Biochemist: The target is a surface-adhesin E family protein from Burkholderia: MKNWVANTIAICVIALTQPALAADWRELTAVRADGVMFQLDYNSISQARGYRKAWLLTSYDEPQPGNAATKFRPYQSLISQDFYDCANRQSTVGKVVFYEKAHAGGQTVGSVDISSPFKKLSEVVPSSTGEGVLETVCSLKRLGNHPAKATM

The starting minibinder is: MHELLSEKFSKLAKKIAEQNPKAEEEAKELISMASSLDLPTGEQAAELKKLGLEKIDKAVSPDVDPKDLQDNIATFAAMAHVFRMAQPQ

Computed backbone of the complex, before any changes:
């Protein structure tokens, strides 16, 4: 199966090296972790086949180590495409893109799609960072770009 | 623990690239450690162990493709992120 390797190159370059297109990164102040800041792209949140998708940005205060032998350089942030089943409080992770600088800054360091090992969503750990993100994503009343407002 | 695992996988990748004869044994031990972390289901832990063993087998080949090695490191860094999201805070 070659999709996860080919997918990595094409998707990561297009989505993340361009100037921001309507991305709306907001800090998740209710989610706390030492040395890490989380932001959610509110414009990326969409409903798909009984679950929600969202891009989460994780920024570290300190660069994370790379590996010179593999040219996987040090990184200071990553974005992940998360999937949430709000009714069952389950989640999983698919695509992950690593960035040289915080806030998805600088060049991409690497990317991977790990959705294959996580075919099924799994229950979030109570009181975890992941539960905090799920609660934020699942509490939103309106999704996507300029959703139609019900009037009348 | 996720910080320790990330460092250990990085050091293992160097040993594999240098064709260190102990790389395979160390890889199997490290994957066993990572797979023993408390995940929501035993099925996910089994799938992570299976994927890790497959990538380690490819990584210890004398003719390992540098792209596959880089993808393995990115995979383990992404797994470390998943473990971090399961931590309390």
């Amino acid at each position: 199966m070659k999709n996860w390797v080919a997918n990595t190159i094409a998707i990561c370059v297009i989505a993340l090296t361009q100037p921001a297109l309507a991305a709306d990164w907001r800090e998740l102040t209710a989610v706390r972790a030492d040395g890490v800041m989380f932001q959610l792209d509110y414009n990326s949140i969409s409903q798909a086949r009984g679950y929600r998708k969202a891009w989460l940005l994780t920024s570290y205060d300190e660069p994370q180590p790379g590996n010179a032998a593999t040219k996987f350089r040090p990184y200071q942030s990553l974005i992940s495409q998360d999937f949430y089943d709000c009714a069952n409080r389950q989640s999983t992770v698919g695509k992950v893109v690593f960035y040289e600088k915080a806030h998805a800054g600088g060049q991409t360091v690497g990317s991977v799609d790990i959705s294959s090992p996580f075919k099924k969503l799994s229950e979030v750990v109570p009181s975890s960072t992941g539960e905090g993100v799920l609660e934020t994503v699942c509490s939103l009343k309106r999704l996507g770009n300029h959703p139609a407002k019900a009037t009348m | 623990m996720h910080e320790l695992l990330s460092e250990k996988f990085s050091k293992l990748a160097k040993k594999i690239a240098e064709q260190n004869p102990k790389a395979e044994e160390e890889a199997k031990e490290l994957i066993s450690m990572a797979s023993s972390l408390d995940l929501p289901t035993g099925e996910q832990a089994a799938e992570l162990k299976k994927l890790g063993l497959e990538k380690i087998d490819k990584a210890v080949s004398p003719d390992v493709d540098p792209k596959d090695l880089q993808d393995n490191i990115a995979t383990f860094a992404a797994m470390a992120h998943v473990f971090r999201m399961a931590q309390p805070q």

Structural biologist: Every structure and outcome here comes from prediction, not experiment.

Biochemist: The first step changes binder Ala45 to Phe, in helix 3, and Leu69 to Met, in helix 4. What happens?

Structural biologist: Ala45 makes no lasting target contact, while Leu69 rests against target Thr70. Predicted affinity is much higher, so both carry forward into the parent sequence. Phe45 makes no lasting contact either, and Met69 only grazes target Lys71 and Phe72. Nearby, binder Pro40, Gln44 and Glu47 gain packing contacts, but this step cannot separate the substitutions.

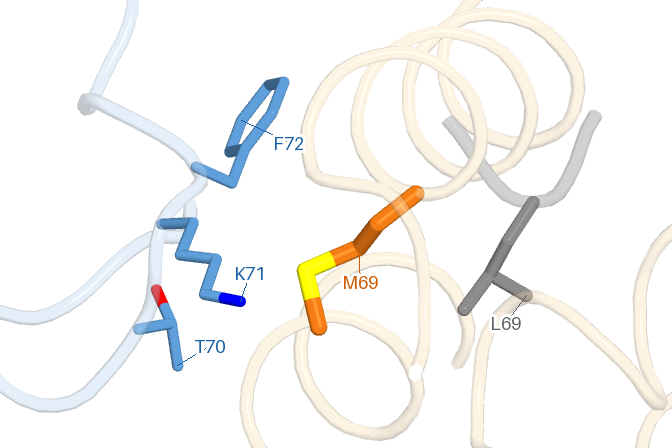
Leu69 to Met beside target Thr70, Lys71 and Phe72, with the old side chain gray, the new one orange and target residues blue. Here and below, any dashes link polar atoms that lie close in one sampled model; the text goes by what most predictions agree on, which may be fewer bonds.

Biochemist: What about Thr41 to Glu, in the loop before helix 3?

Structural biologist: Thr41 brushes target Ser122. Predicted affinity is lower. Glu41 finds no partner, and the binder shifts, perhaps explaining why Pro40 loses target Val125 and Gln44 loses target Thr92.

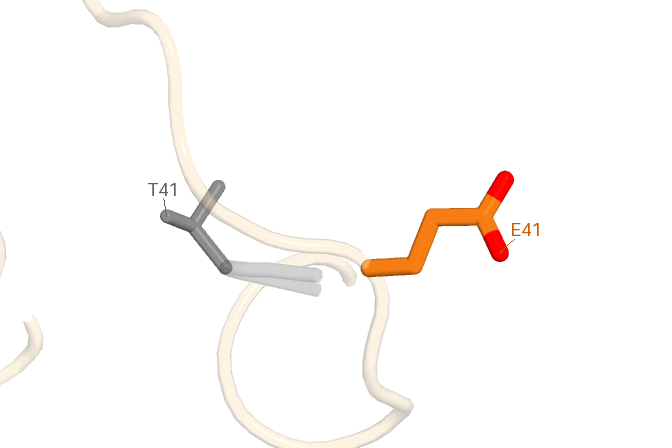
Thr41 to Glu, with the old binder overlaid on the new pose and no target residue near enough to draw.

Biochemist: And Ala23 to Ser, in helix 2, with Pro66 to Glu, in helix 4?

Structural biologist: Ala23 has no target partner, and Pro66 just reaches target Lys71. The pair gives much lower predicted affinity. Neither new residue holds a contact, and the binder moves, again losing target Val125 and Thr92. Either substitution could be responsible.

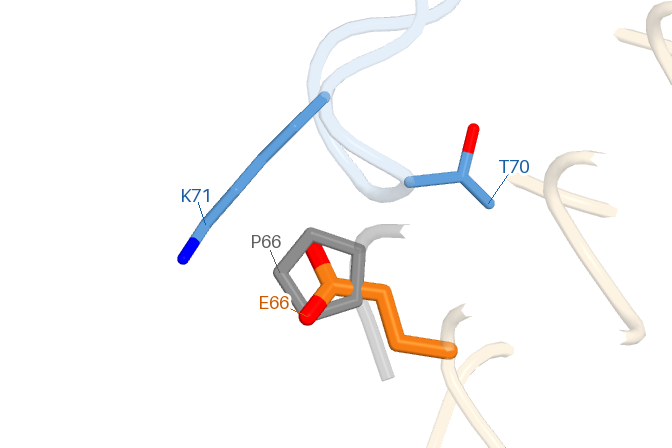
Pro66 to Glu near target Thr70 and Lys71.

Biochemist: Suppose Met69 goes back to Leu?

Structural biologist: Met69 skims target Lys71 and Phe72. With leucine, predicted affinity is higher, and this becomes the parent sequence. Leu69 regains target Thr70, so its branched shape may fit better. Only Phe45 now differs from the start, which credits it with the first gain. It may work indirectly, by settling helix 3.

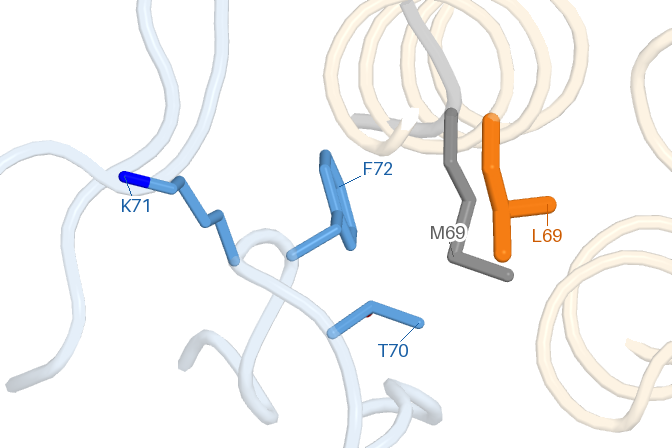
Met69 to Leu beside target Thr70, Lys71 and Phe72.

Biochemist: How does His81 to Phe fare, further along helix 4?

Structural biologist: His81 lies against target Leu78. Predicted affinity is far lower. Phe81 makes only glancing contact with target Leu78, Asp82 and Val93, and the binder repositions. A larger ring unable to hydrogen bond may suit this partly polar site poorly.

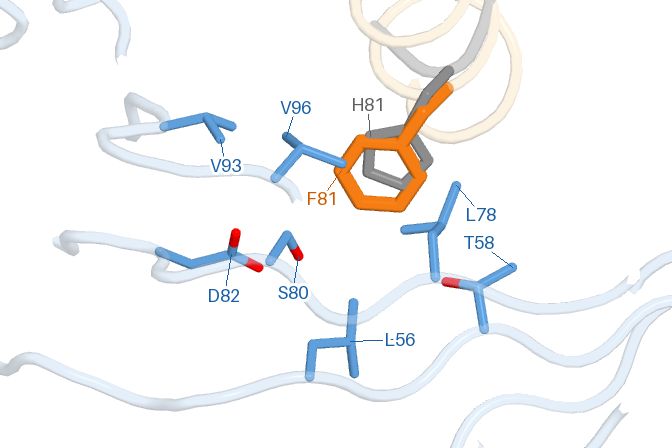
His81 to Phe among target residues including Leu78, Asp82 and Val93.

Biochemist: What if Pro66 to Glu comes with Ile73 to Ser, also in helix 4?

Structural biologist: In this parent, Pro66 has no stable contact, and Ile73 leans on target Phe72. The result is much lower predicted affinity. Glu66 forms a salt bridge with target Lys71, and Ser73 hydrogen bonds to target Thr70 while still touching Phe72. However, helix 1 loses target Pro65, Gly66 and Asn67. The polar gains may not repay that loss and the smaller hydrophobic side chain.

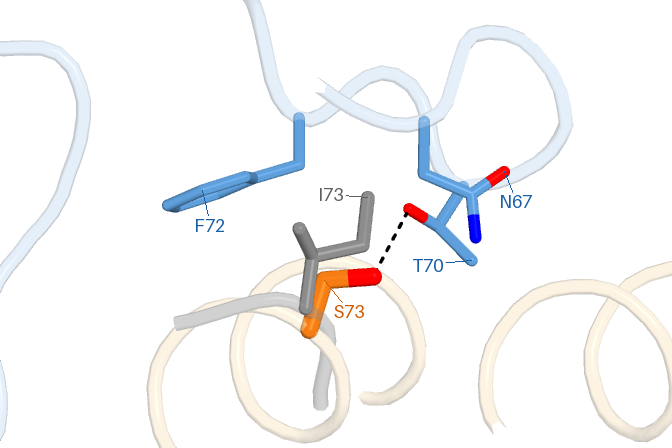
Ile73 to Ser near target Asn67, Thr70 and Phe72.

Biochemist: And Ala86 to Tyr, at the end of helix 4?

Structural biologist: Ala86 lightly touches target Val125 and Ser128. Predicted affinity comes out far lower. Tyr86 presses against Val125, but the binder shifts and helix 1 loses contacts. There is probably too little room for a ring.

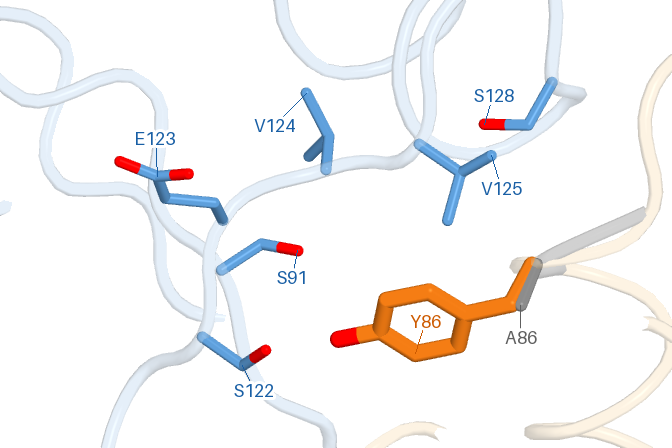
Ala86 to Tyr near target Val125 and Ser128.

Biochemist: What about Gln70 to Tyr, in helix 4, with Gln89 to Met, at the C-terminus?

Structural biologist: Gln70 contacts target Lys71 and Phe72 and hydrogen bonds to the backbone of target Val109. Gln89 meets target Val31 and Thr129, with a backbone hydrogen bond to target Ser127. Predicted affinity is much lower. The binder cannot be placed reliably, so its new contacts are unknown. Losing the Gln70 amide is one possible cause.

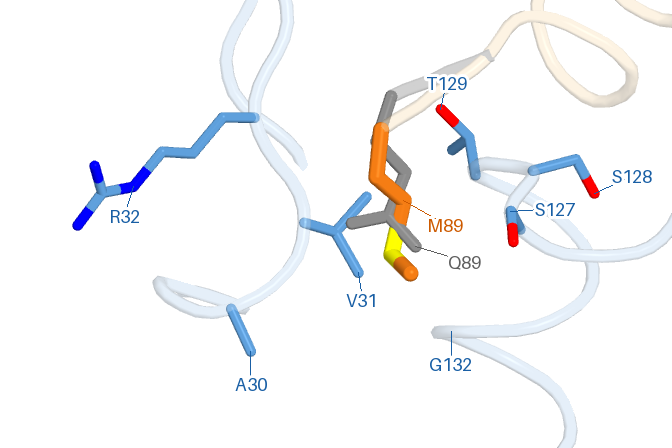
Gln89 to Met near target Val31, Ser127 and Thr129.

Biochemist: How about Glu47 to Gln, in helix 3, with Ile73 to Ser?

Structural biologist: Glu47 sits against target Ile114, and Ile73 against target Phe72. Together they give far lower predicted affinity. Gln47 only grazes target Lys119, Ser73 bonds to target Thr70, and helix 1 again loses contacts. Removing a negative charge near target lysines may hurt, as may the serine.

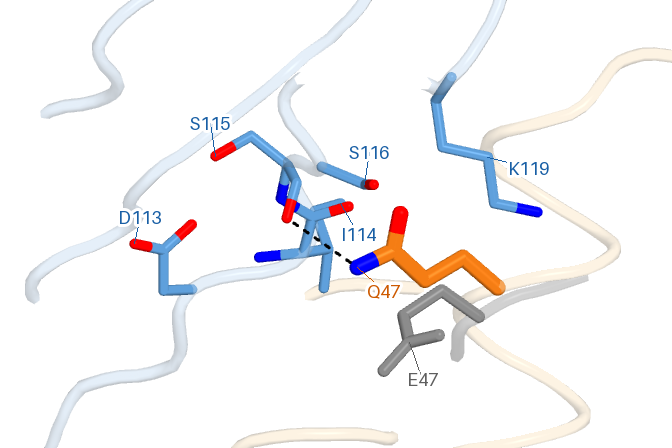
Glu47 to Gln near target Ile114 and Lys119.

Biochemist: And Thr75 to Tyr, midway along helix 4?

Structural biologist: Thr75 brushes target Val112. Predicted affinity is lower here. Tyr75 finds no lasting partner, while Glu47 loses target Ile114 and Gln70 its bond to target Val109. The added bulk may disturb how helices 3 and 4 sit.

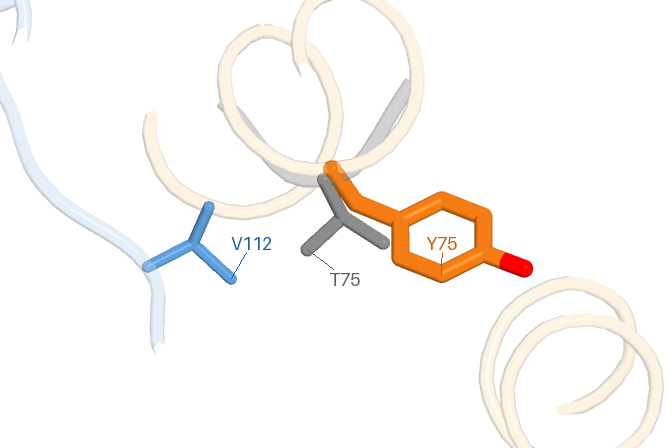
Thr75 to Tyr beside target Val112.

Biochemist: In helix 1, what do Ser10 to Trp and Ala17 to Met do?

Structural biologist: Ser10 just reaches target Pro65. Ala17 nestles against target Gly66 and Asn67, hydrogen bonding to the latter through its backbone. They leave predicted affinity much lower. Trp10 gains target Tyr75, but Met17 keeps only a faint touch on Asn67. Either larger side chain could hold the helix off this loop.

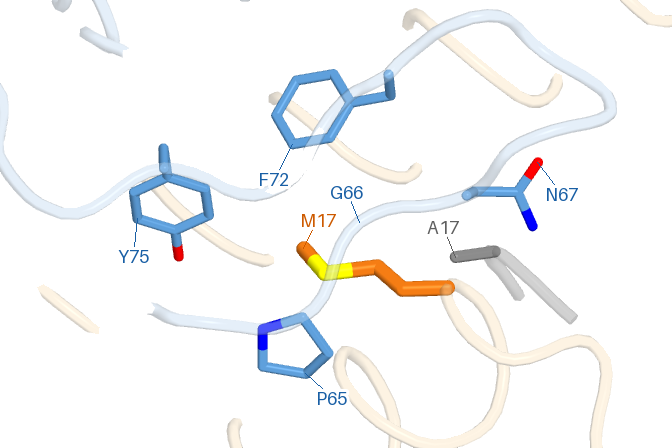
Ala17 to Met near target Pro65, Gly66 and Asn67.

Biochemist: What about Pro66 to Glu with its neighbour, Lys67 to Glu?

Structural biologist: Neither original residue holds a target contact. Predicted affinity is higher, and both enter the parent sequence. Glu66 lies against target Lys71, while Glu67 has no partner. Negative charge may suit both that lysine and the start of helix 4. Since Glu66 also appears in two unfavorable pairs, it cannot take the credit alone.

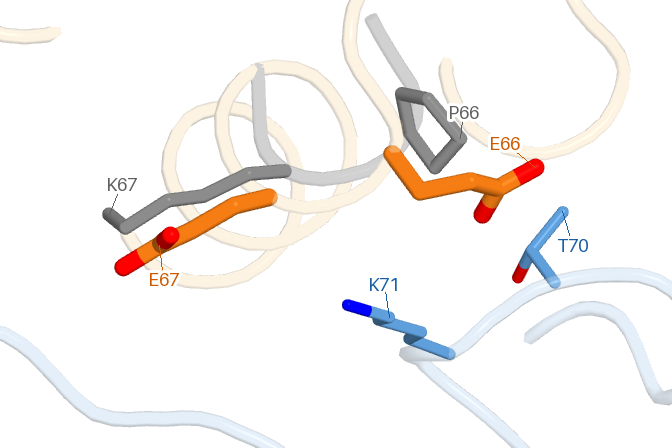
Pro66 to Glu and Lys67 to Glu near target Thr70 and Lys71.

Biochemist: And Ala17 to Lys with Met85 to Glu, in helix 4?

Structural biologist: Ala17 has its backbone bond to target Asn67. Met85 fits against target Phe38, Leu56 and Thr129, with a backbone bond to target Gly130. Predicted affinity is far lower. No dependable arrangement of the complex emerges. Placing a charge in that hydrophobic pocket is probably costly, though Lys17 may contribute.

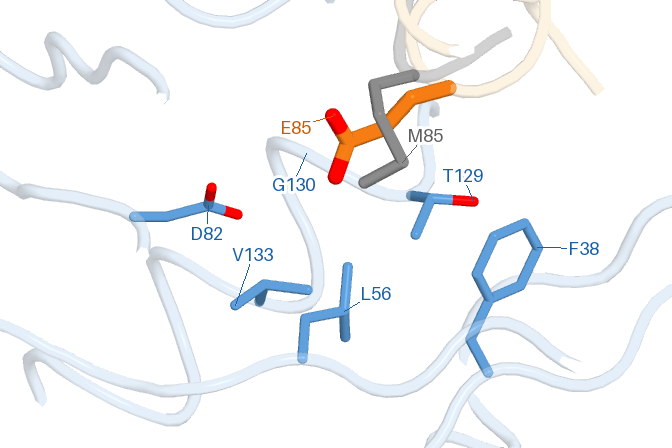
Met85 to Glu among target Phe38, Leu56, Thr129 and Gly130.

Biochemist: What does Glu29 to Lys do, in helix 2?

Structural biologist: Glu29 has no regular target contact. The substitution gives much lower predicted affinity. Lys29 skims target Gly66, Asn67 and Ala68, while binder Lys14 and Ala17 lose their contacts with that loop. The lysine may crowd it, or upset charge pairing within the binder.

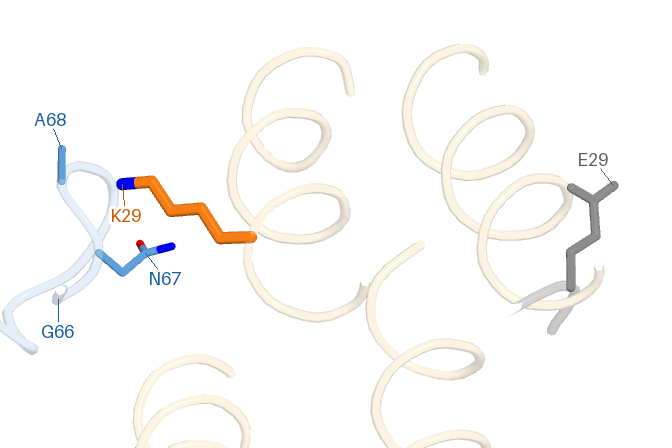
Glu29 to Lys near target Gly66, Asn67 and Ala68, with the old binder overlaid on the new pose.

Biochemist: And Leu39 to Ile, in the loop before helix 3, with Ile73 to Ser?

Structural biologist: Leu39 stays clear of the target, and Ile73 contacts target Phe72. Once more, predicted affinity is far lower. Ile39 stays clear too, and Ser73 bonds to target Thr70. Serine never appears alone, but three unfavorable pairings suggest that Phe72 prefers a hydrophobic partner.

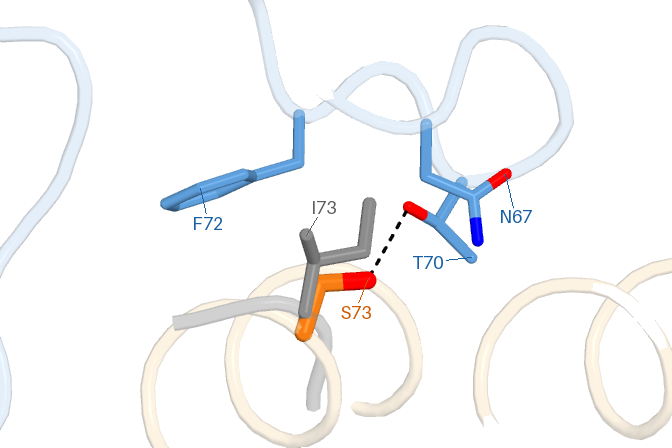
Ile73 to Ser beside target Asn67, Thr70 and Phe72.

Biochemist: What about Gln44 to Glu, in helix 3, with Asp63 to Ser, in the loop before helix 4?

Structural biologist: Gln44 contacts target Thr92 and hydrogen bonds to the backbone of target Val93, while Asp63 has no target partner. Predicted affinity ends up much lower. Glu44 keeps Thr92 but bonds to target Ser122 instead, and Ser63 makes no contact. Glutamate lacks the amide donor, which may matter, but the substitutions cannot be separated.

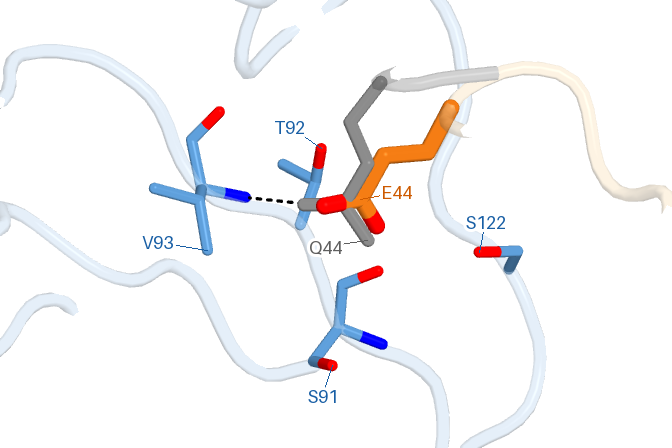
Gln44 to Glu near target Thr92, Val93 and Ser122.

Biochemist: Which design is best overall?

Structural biologist: The one carrying Ala45 to Phe, Pro66 to Glu and Lys67 to Glu. Its interface is confidently modelled, and its predicted affinity is much higher than at the start: MHELLSEKFSKLAKKIAEQNPKAEEEAKELISMASSLDLPTGEQFAELKKLGLEKIDKAVSPDVDEEDLQDNIATFAAMAHVFRMAQPQ

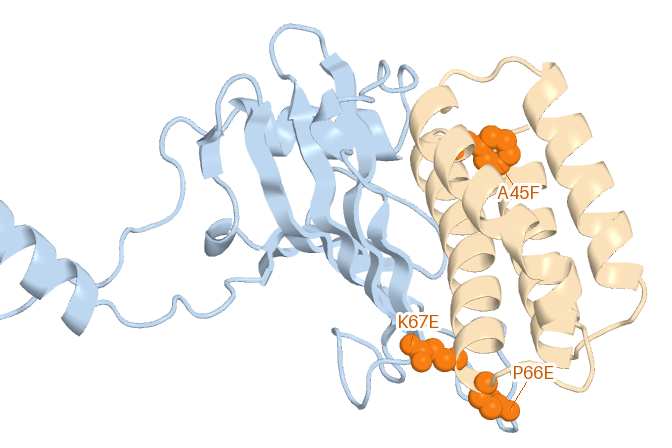
The final complex, with the target pale blue, the binder pale orange and the side chains that differ from the start as orange spheres.

Biochemist: So what does this target want from a binder?

Structural biologist: The predictions favor an interface carried by helix 4. It presents hydrophobic Ile73 to target Phe72, small Ala74 and Ala77 to target Phe98, His81 to target Leu78, and Met85 to the pocket at target Phe38 and Leu56. Gln70 and Gln44 offer amides to the target backbone, acidic Glu47 and Glu66 meet target Lys120 and Lys71, and small Ala17 approaches target Asn67. Phe45 helps without direct contact, and leucine is preferred over methionine at binder position 69.

In the binder, the predictions disfavor aromatic bulk at 75 and 86, phenylalanine at 81, glutamate at 41 and lysine at 29. Serine at 73, charge at 85 and larger residues at 17 also look unfavorable, though that evidence comes only from paired substitutions.